# Shaping a minibinder against a bacterial DUF7479 domain-containing protein

Target sequence: MNSYEHIVLDISEEGERLLEGRLILREDVQKVIQHAEATGKKLVHRCTGRSLAFYRPKAVTYWVEYSRTDEAYRVFTAYSHRMVLKSSGSTNEWVKSGAGSDWHCDQCRTPLEVQTVRLQYMQSIFPINLPACSSCGFILIDEELAIGKVAEAEQALEDK

Starting binder: NIELDEASLERRIARLLRRRRGGRITRREAERLFRRLRRKYPRPFRRYRRSIIRLFQRFIYYV

Predicted structure:
Amino acid sequence: MNSYEHIVLDISEEGERLLEGRLILREDVQKVIQHAEATGKKLVHRCTGRSLAFYRPKAVTYWVEYSRTDEAYRVFTAYSHRMVLKSSGSTNEWVKSGAGSDWHCDQCRTPLEVQTVRLQYMQSIFPINLPACSSCGFILIDEELAIGKVAEAEQALEDK
Amino acid sequence: NIELDEASLERRIARLLRRRRGGRITRREAERLFRRLRRKYPRPFRRYRRSIIRLFQRFIYYV
């Protein structure tokens, strides 16, 4: 039995329909949660305490927003993207902005700061300003961005 | 409506997926095709959900 198969999921009926419509399997979600809990590489929302993490088991990066219950992991949403982060941000590329995020890097115990990062898909590179941990470089791609502008860019390149 | 076994349904889906863009499909096209076929074959899609979604995932573009 793979390590992720031990992850018990609690997903509402609406959540199951969301995952199905996004062609995301429960095992894709389990892999993200297992990776996040094993490595500590996750974000925590300062108001809700929910966790948000990603994992790229092969060619797709999956994101899961979840919380731990006594016996399971409650899943609030999951989404995906195909763009790849080309490099972790460096302090020389930081964009100093007052706009923060309610997500904190759990491993580093710090809020995120906006940083210029490079996303790549196929032969194209997209510089974009995103919240990231200045200590470890964990970059946030939130659901709205993933299903909106990122998905639109991916679709345009796939259509060519 | 005659229900197909898993292998027959998967072969039919794979043929539809292979006809598009040299055997690759965009994510939005895959989602639309999935919804259309689920309406046509609701019980087989519910019974074989995992295999069918995995099959679609294999044909979606990625780098």

All structures and binding effects here are predictions rather than measurements, and they may be mistaken.

## Helix contacts with target L23

Design 1 changes the binder from I to W at position 53 and Y to N at position 61. In the starting baseline, I53 on helix 3 rests against target E20, L23 and L25, while Y61 in the C-terminal tail touches target E158 and hydrogen bonds through its backbone to target R82. The design ranks far worse, and the model cannot place it reliably. Tryptophan may be too bulky here, though either mutation could be responsible.

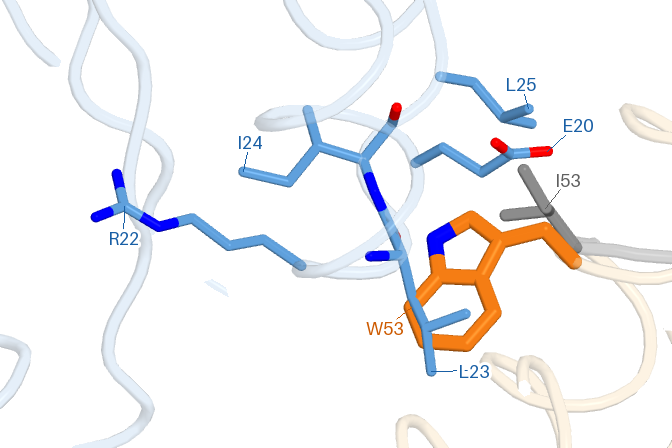
I to W at position 53 on the earlier pose, with the old side chain gray, the new one orange, and target residues including E20, L23 and L25 blue. Each close-up shows one of several predicted models, with close polar atoms joined by dashes; the text follows the consensus of the predictions, so the two can differ.

Design 2 makes F to L at position 56, where the binder's ring lies against target L23. Predicted affinity falls sharply. Leucine still reaches L23, but binder I53 loses target E20 amid other shifts. The smaller side chain probably fills the space less well.

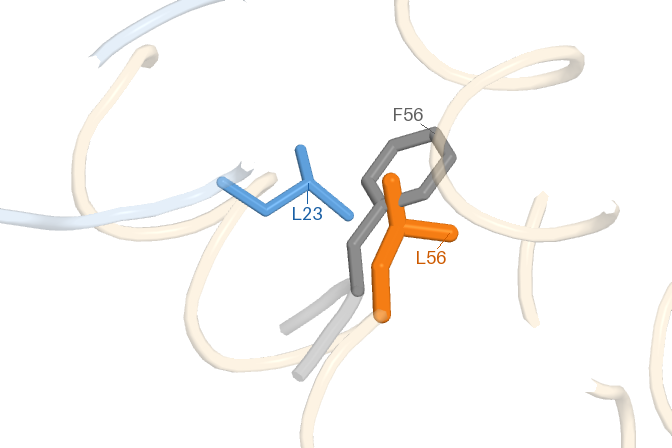
F to L at position 56, beside target L23.

Design 3 combines A to I at position 30 with Y to Q at position 61. Binder A30, on helix 2, only grazes target L23, and Y61 meets target R82 and E158. The pair underperforms badly in silico. I30 finds no lasting partner, Q61 just brushes target K58 and V60, and hydrogen bonds to target Q155 and S80 disappear. Crowding at 30 or loss of the ring at 61 may displace the binder.

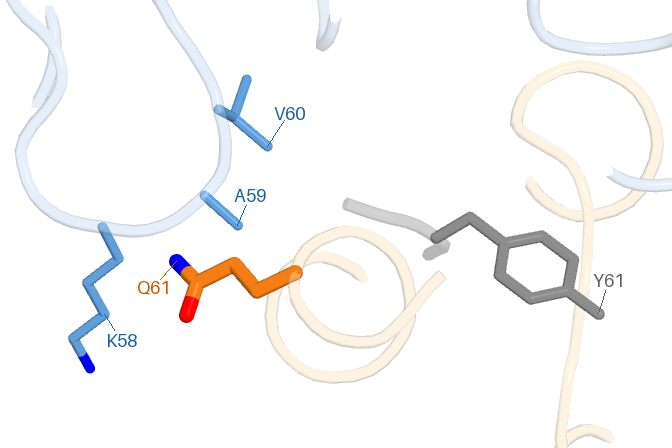
Y to Q at position 61 on the new pose, near target K58, A59 and V60.

## The binder's tail

Design 4 makes Y to E at binder position 62, whose ring contacts target A59. It ranks worse. E62 forms a salt bridge with target K58, but the tail gives up target E158 and Y121. An exposed ion pair may not repay the lost packing.

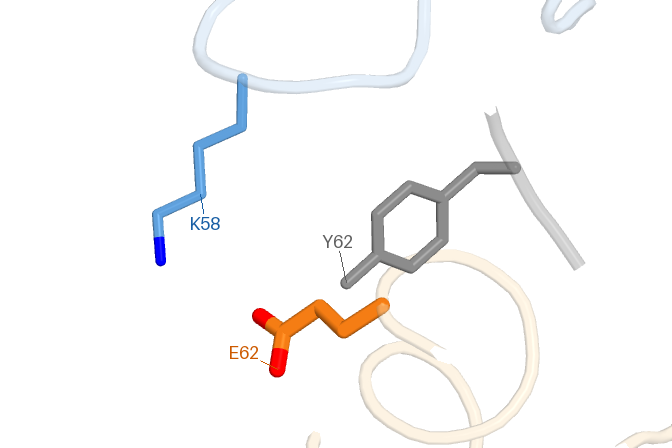
Y to E at position 62 on the new pose, with target K58.

Design 5 pairs I to Q at position 60 with V to L at position 63. Binder I60 skims target L23 and R82, and V63 sits against target Y121 and M122. By the model, this design is less likely to bind. Q60 hydrogen bonds to target R82, L63 moves to target E158, and binder Y62 leaves target A59. Again, a polar gain seems not to cover the loss of nonpolar contact.

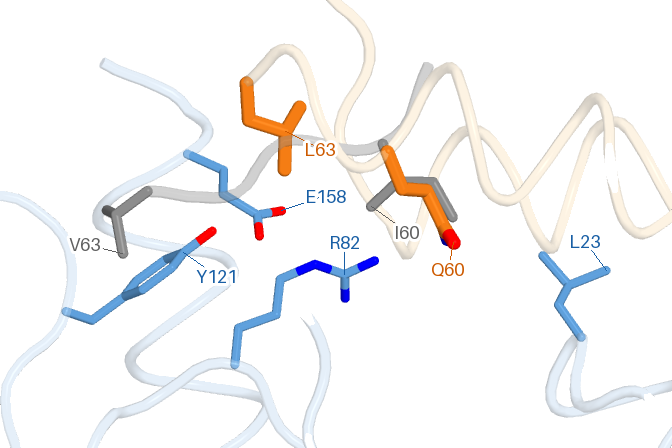
I to Q at position 60 and V to L at position 63 on the new pose, with target L23, R82, Y121 and E158.

## The target surface from E20 to D28

Design 6 makes F to Y at position 34, where helix 2 presses a ring against target E20 and L23. It ranks better and becomes the baseline. Y34 keeps both contacts and adds a hydrogen bond to E20. The hydroxyl probably helps because it engages the carboxylate without sacrificing the ring's packing.

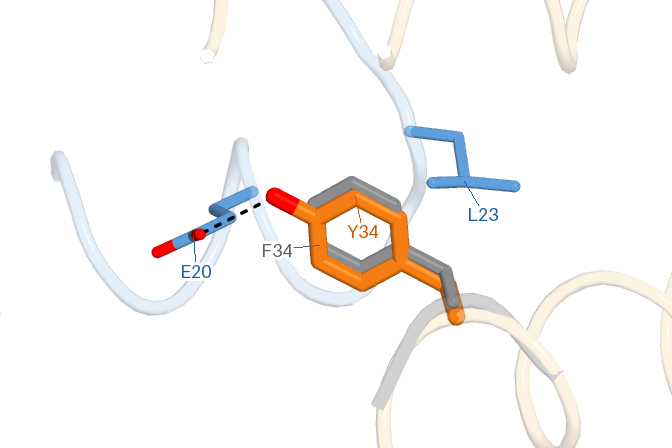
F to Y at position 34, with target E20 and L23.

Design 7 combines R to F at position 20 with A to L at position 30. Binder R20 makes only glancing contact with target E158 and D159, as A30 does with target L23. The pair is predicted to destabilize the complex strongly. F20 has no steady partner, although L30 now leans on L23. The contacts do not explain so large a loss.

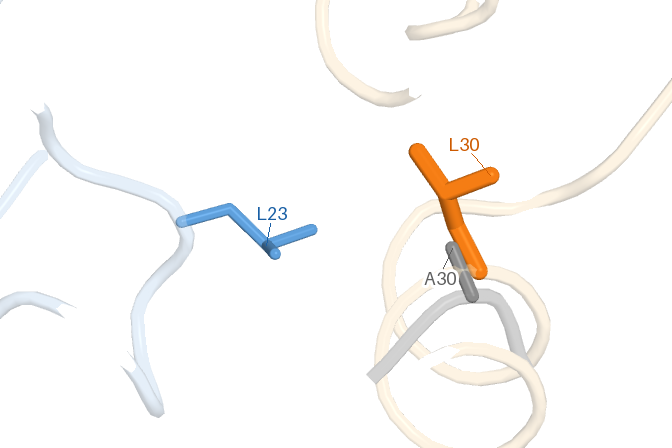
A to L at position 30, beside target L23.

Design 8 makes Q to F at position 57. This binder glutamine touches target L25 and hydrogen bonds to target D28 and the L23 backbone. Predicted affinity drops steeply. F57 contacts L23 but forms neither bond, and binder F56 loses its contact with L23. The site appears to need a hydrogen bond donor, since covering polar groups without pairing them is costly.

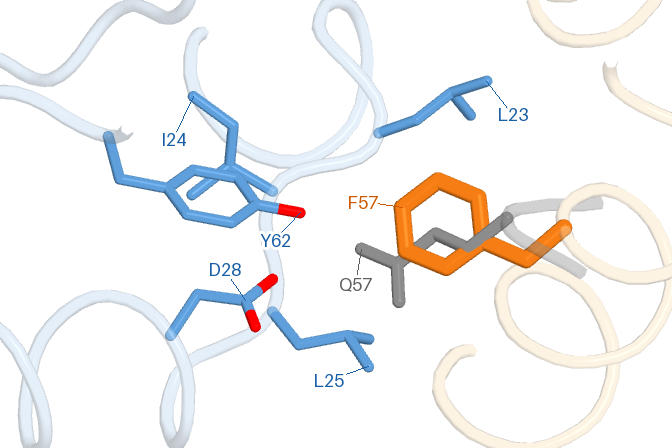
Q to F at position 57, with target L23, L25, D28 and Y62.

Design 9 repeats F to L at position 56, with binder Y34 now present and F56 still against target L23. It ranks far worse. L56 keeps that contact and no others change, which suggests that the ring's size or shape matters, perhaps also to the binder's own core.

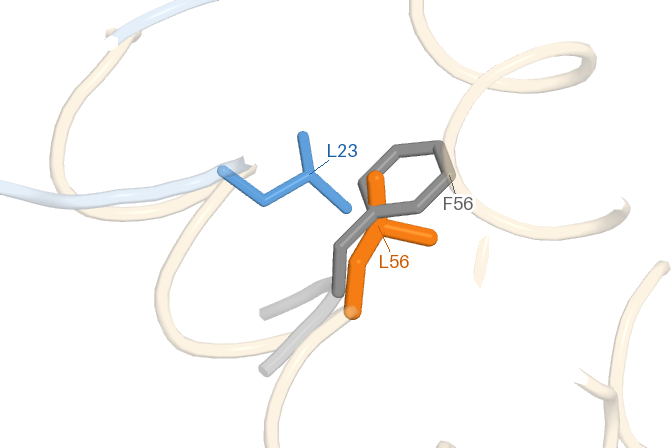
F to L at position 56, next to target L23.

## The start of helix 2 and the face of helix 3

Design 10 makes R to K at position 28 and R to H at position 50. Binder R28 lies against target Q155, and R50 forms a salt bridge with target E27. The ranking is essentially unchanged, so the baseline stays. K28 reaches target A151 as well as Q155, while H50 touches target L25 and hydrogen bonds to E27. Each replacement plausibly does a similar job to the original.

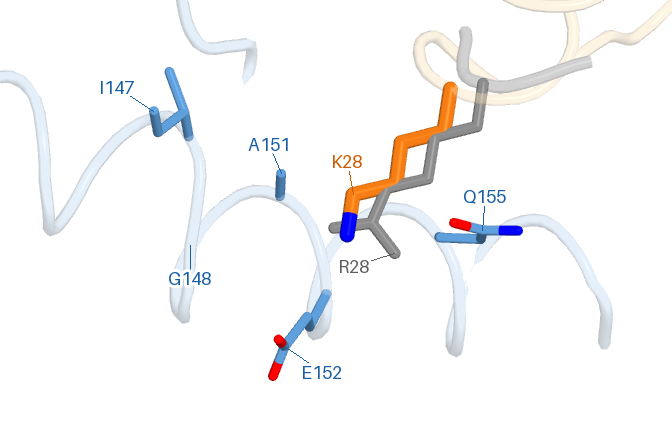
R to K at position 28, near target A151, E152 and Q155.

Design 11 joins T to S at position 26 with R to Q at position 27. Binder T26 hydrogen bonds to target Q155 and touches E158, while R27 hydrogen bonds to target S80 and pairs with E154. The design outperforms the baseline in silico, and both mutations carry forward. S26 rests against target Q155, Q27 hydrogen bonds to the backbone of target R22, and binder R28 and E31 gain target A151 and R22, respectively. Removing a positive charge near target R82 may help, but neither mutation is tested alone.

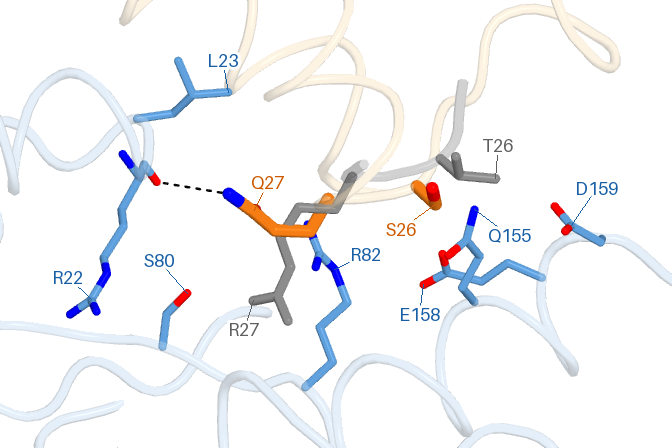
T to S at position 26 and R to Q at position 27, with target R22, S80, R82 and Q155.

Design 12 makes Q to D at position 27, replacing the binder amide that bonds to the backbone of target R22. By the model, binding becomes much less likely. D27 forms a salt bridge with target R82 but sits close to target E154, and binder S26 loses target Q155. With both charges nearby, a neutral side chain may fit better than either aspartate or arginine.

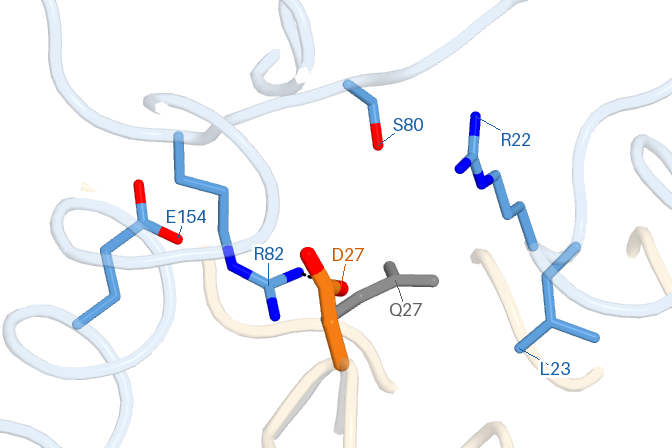
Q to D at position 27, with target R22, R82 and E154.

Design 13 combines R to A at position 38 with Q to R at position 57. Binder R38 forms a salt bridge with target E20, and Q57 engages target L23, L25 and D28. Predicted affinity holds about level, and neither mutation is kept. A38 falls out of contact. R57 retains the bond to the L23 backbone, forms a salt bridge with D28 and hydrogen bonds to target Y62. A gain may offset a loss, or both effects may be small.

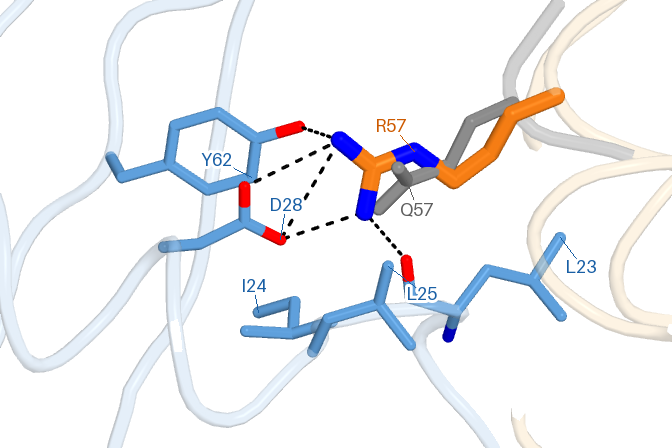
Q to R at position 57, with target L23, L25, D28 and Y62.

Design 14 makes R to Q at position 28 and F to N at position 56. Binder R28 contacts target A151 and Q155, and F56 contacts target L23. The design ranks far worse, with no dependable docked structure. A small polar residue at 56 is the likelier cause, given the results with leucine, but position 28 may contribute.

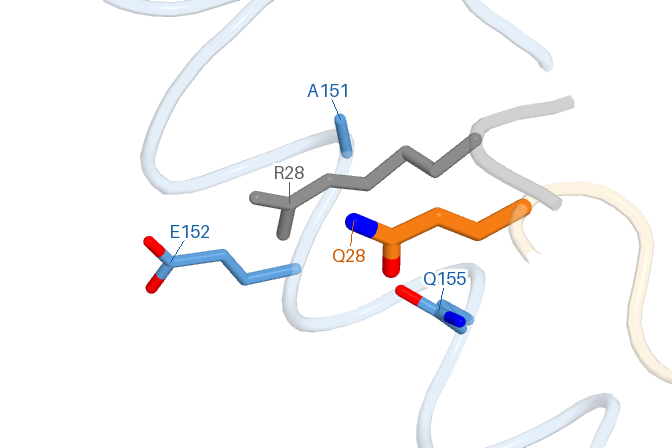
R to Q at position 28 on the earlier pose, with target A151, E152 and Q155.

Design 15 pairs R to L at position 28 with Q to R at position 57. Binder R28 lies along target A151 and Q155, while Q57 bonds to target D28 and the L23 backbone. The pair is predicted to stabilize the complex and enters the baseline. L28 covers target A151, E152 and Q155, and R57 again engages target L23, L25, D28 and Y62. Comparison with design 13 hints that leucine's fit against the target helix helps, although those designs also differ at position 38.

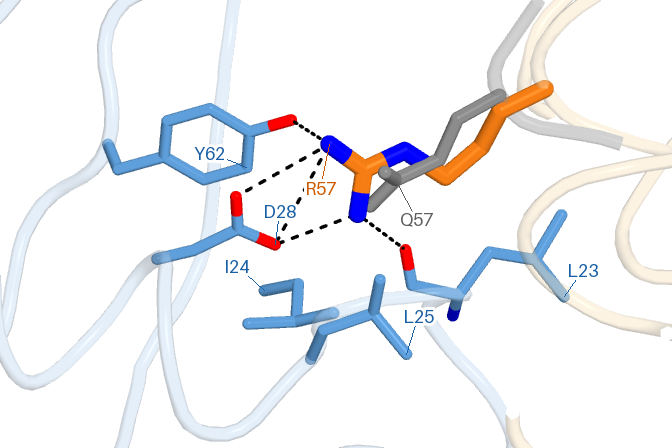
Q to R at position 57, among target L23, I24, L25, D28 and Y62.

## Contacts around target E20, E27 and E158

Design 16 makes Y to M at position 34 and R to I at position 50. Binder Y34 touches target L23 and hydrogen bonds to E20, and R50 pairs with target E27. It underperforms severely in silico and yields no trustworthy pose. Neither new side chain can donate a hydrogen bond, so both target acids probably lose a partner.

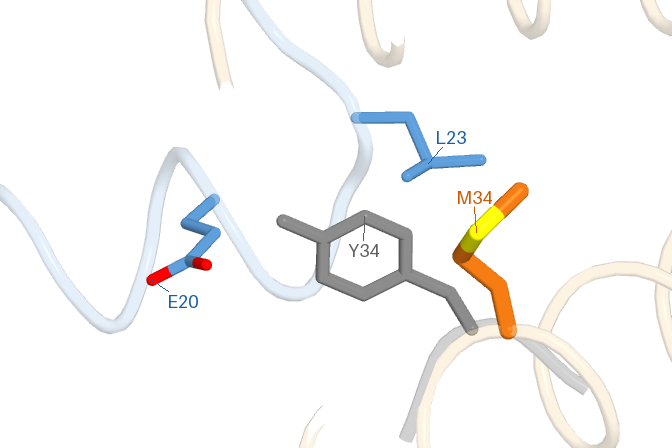
Y to M at position 34 on the earlier pose, with target E20 and L23.

Design 17 combines S to Y at position 26 with L to F at position 28. Binder S26 now hydrogen bonds to target Q155, and L28 spans target A151, E152 and Q155. Predicted affinity falls. Y26 reaches target M122 and E158, and F28 spreads over target R82, A151, E154, Q155 and E158. However, binder Q27 loses hydrogen bonds to target R22 and R82, as binder R21 does to target D159. The larger rings seem to push their neighbours out of position.

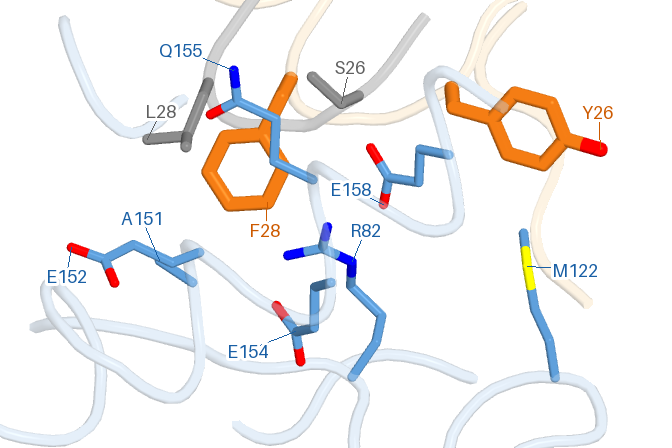
S to Y at position 26 and L to F at position 28, with target R82, M122, A151, Q155 and E158.

Design 18 makes R to N at position 38, where the binder has a salt bridge to target E20. It ranks about the same, and the baseline keeps R38. N38 scarcely reaches E20, so this bridge appears dispensable, perhaps because binder Y34 already bonds to that acid.

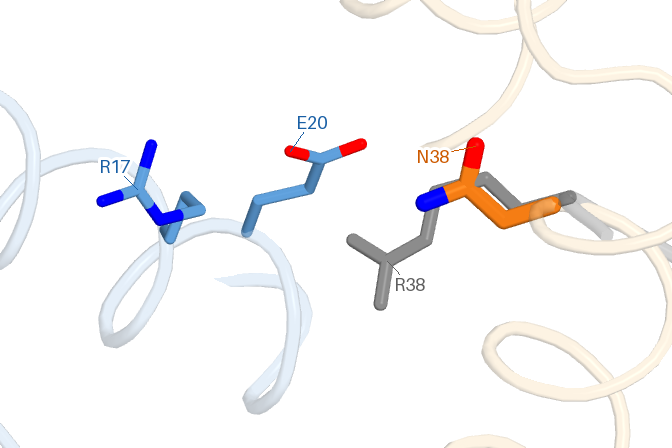
R to N at position 38, near target R17 and E20.

Design 19 couples R to N at position 38 with R to P at position 57. Binder R38 pairs with target E20, and R57 contacts target L23, L25, D28 and Y62. The design ranks far worse, and the model settles on no clear binding mode. Since N38 alone changes little, proline is the probable cause: it disrupts helices and cannot make arginine's polar bonds.

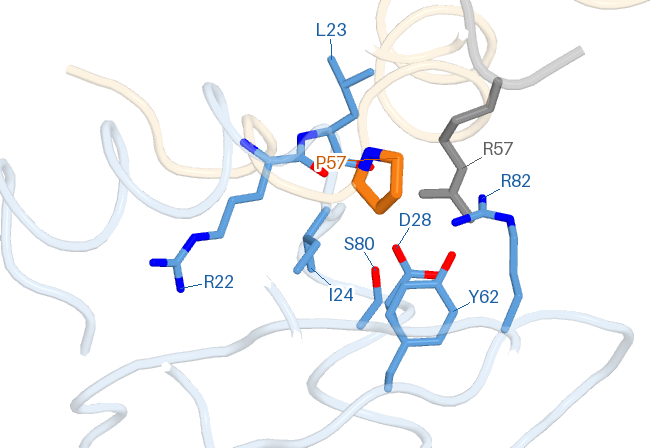
R to P at position 57 on the earlier pose, with target L23, D28 and Y62.

## The whole interface

The best binder is design 15, which ranks far better than the start and carries S26, Q27, L28, Y34 and R57.

Final binder: NIELDEASLERRIARLLRRRRGGRISQLEAERLYRRLRRKYPRPFRRYRRSIIRLFRRFIYYV

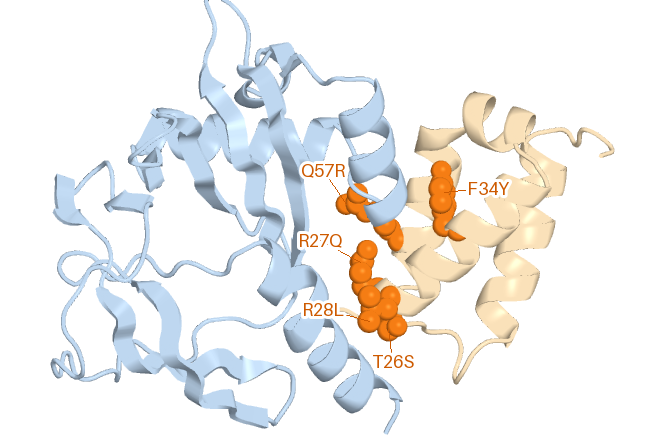
The final complex, with the target pale blue, the binder pale orange, and side chains that differ from the start as orange spheres.

The predictions favor a binder that surrounds target L23 with nonpolar surface and supplies hydrogen bond donors to the acids beside it. On the binder, that means tyrosine at 34 for target E20 and arginine or glutamine at 57 for target D28 and the L23 backbone, with I53 retained. Phenylalanine is preferred at 56, although its direct contact with L23 is absent from the final model. Near the target's Q155 helix, the favored combination is a small polar residue at 26, a neutral amide at 27 and leucine at 28. Binder position 38 is tolerant, and 50 appears to accept histidine as well as arginine.

The predictions disfavor an acid at binder position 27, a smaller residue at 56, phenylalanine or proline at 57, and aromatic rings at both 26 and 28. Designs that enlarge A30 or I53 or replace Y61 also rank far lower, though always with a second mutation present. In the tail, keeping the existing packing is favored over trading it for a new salt bridge or hydrogen bond.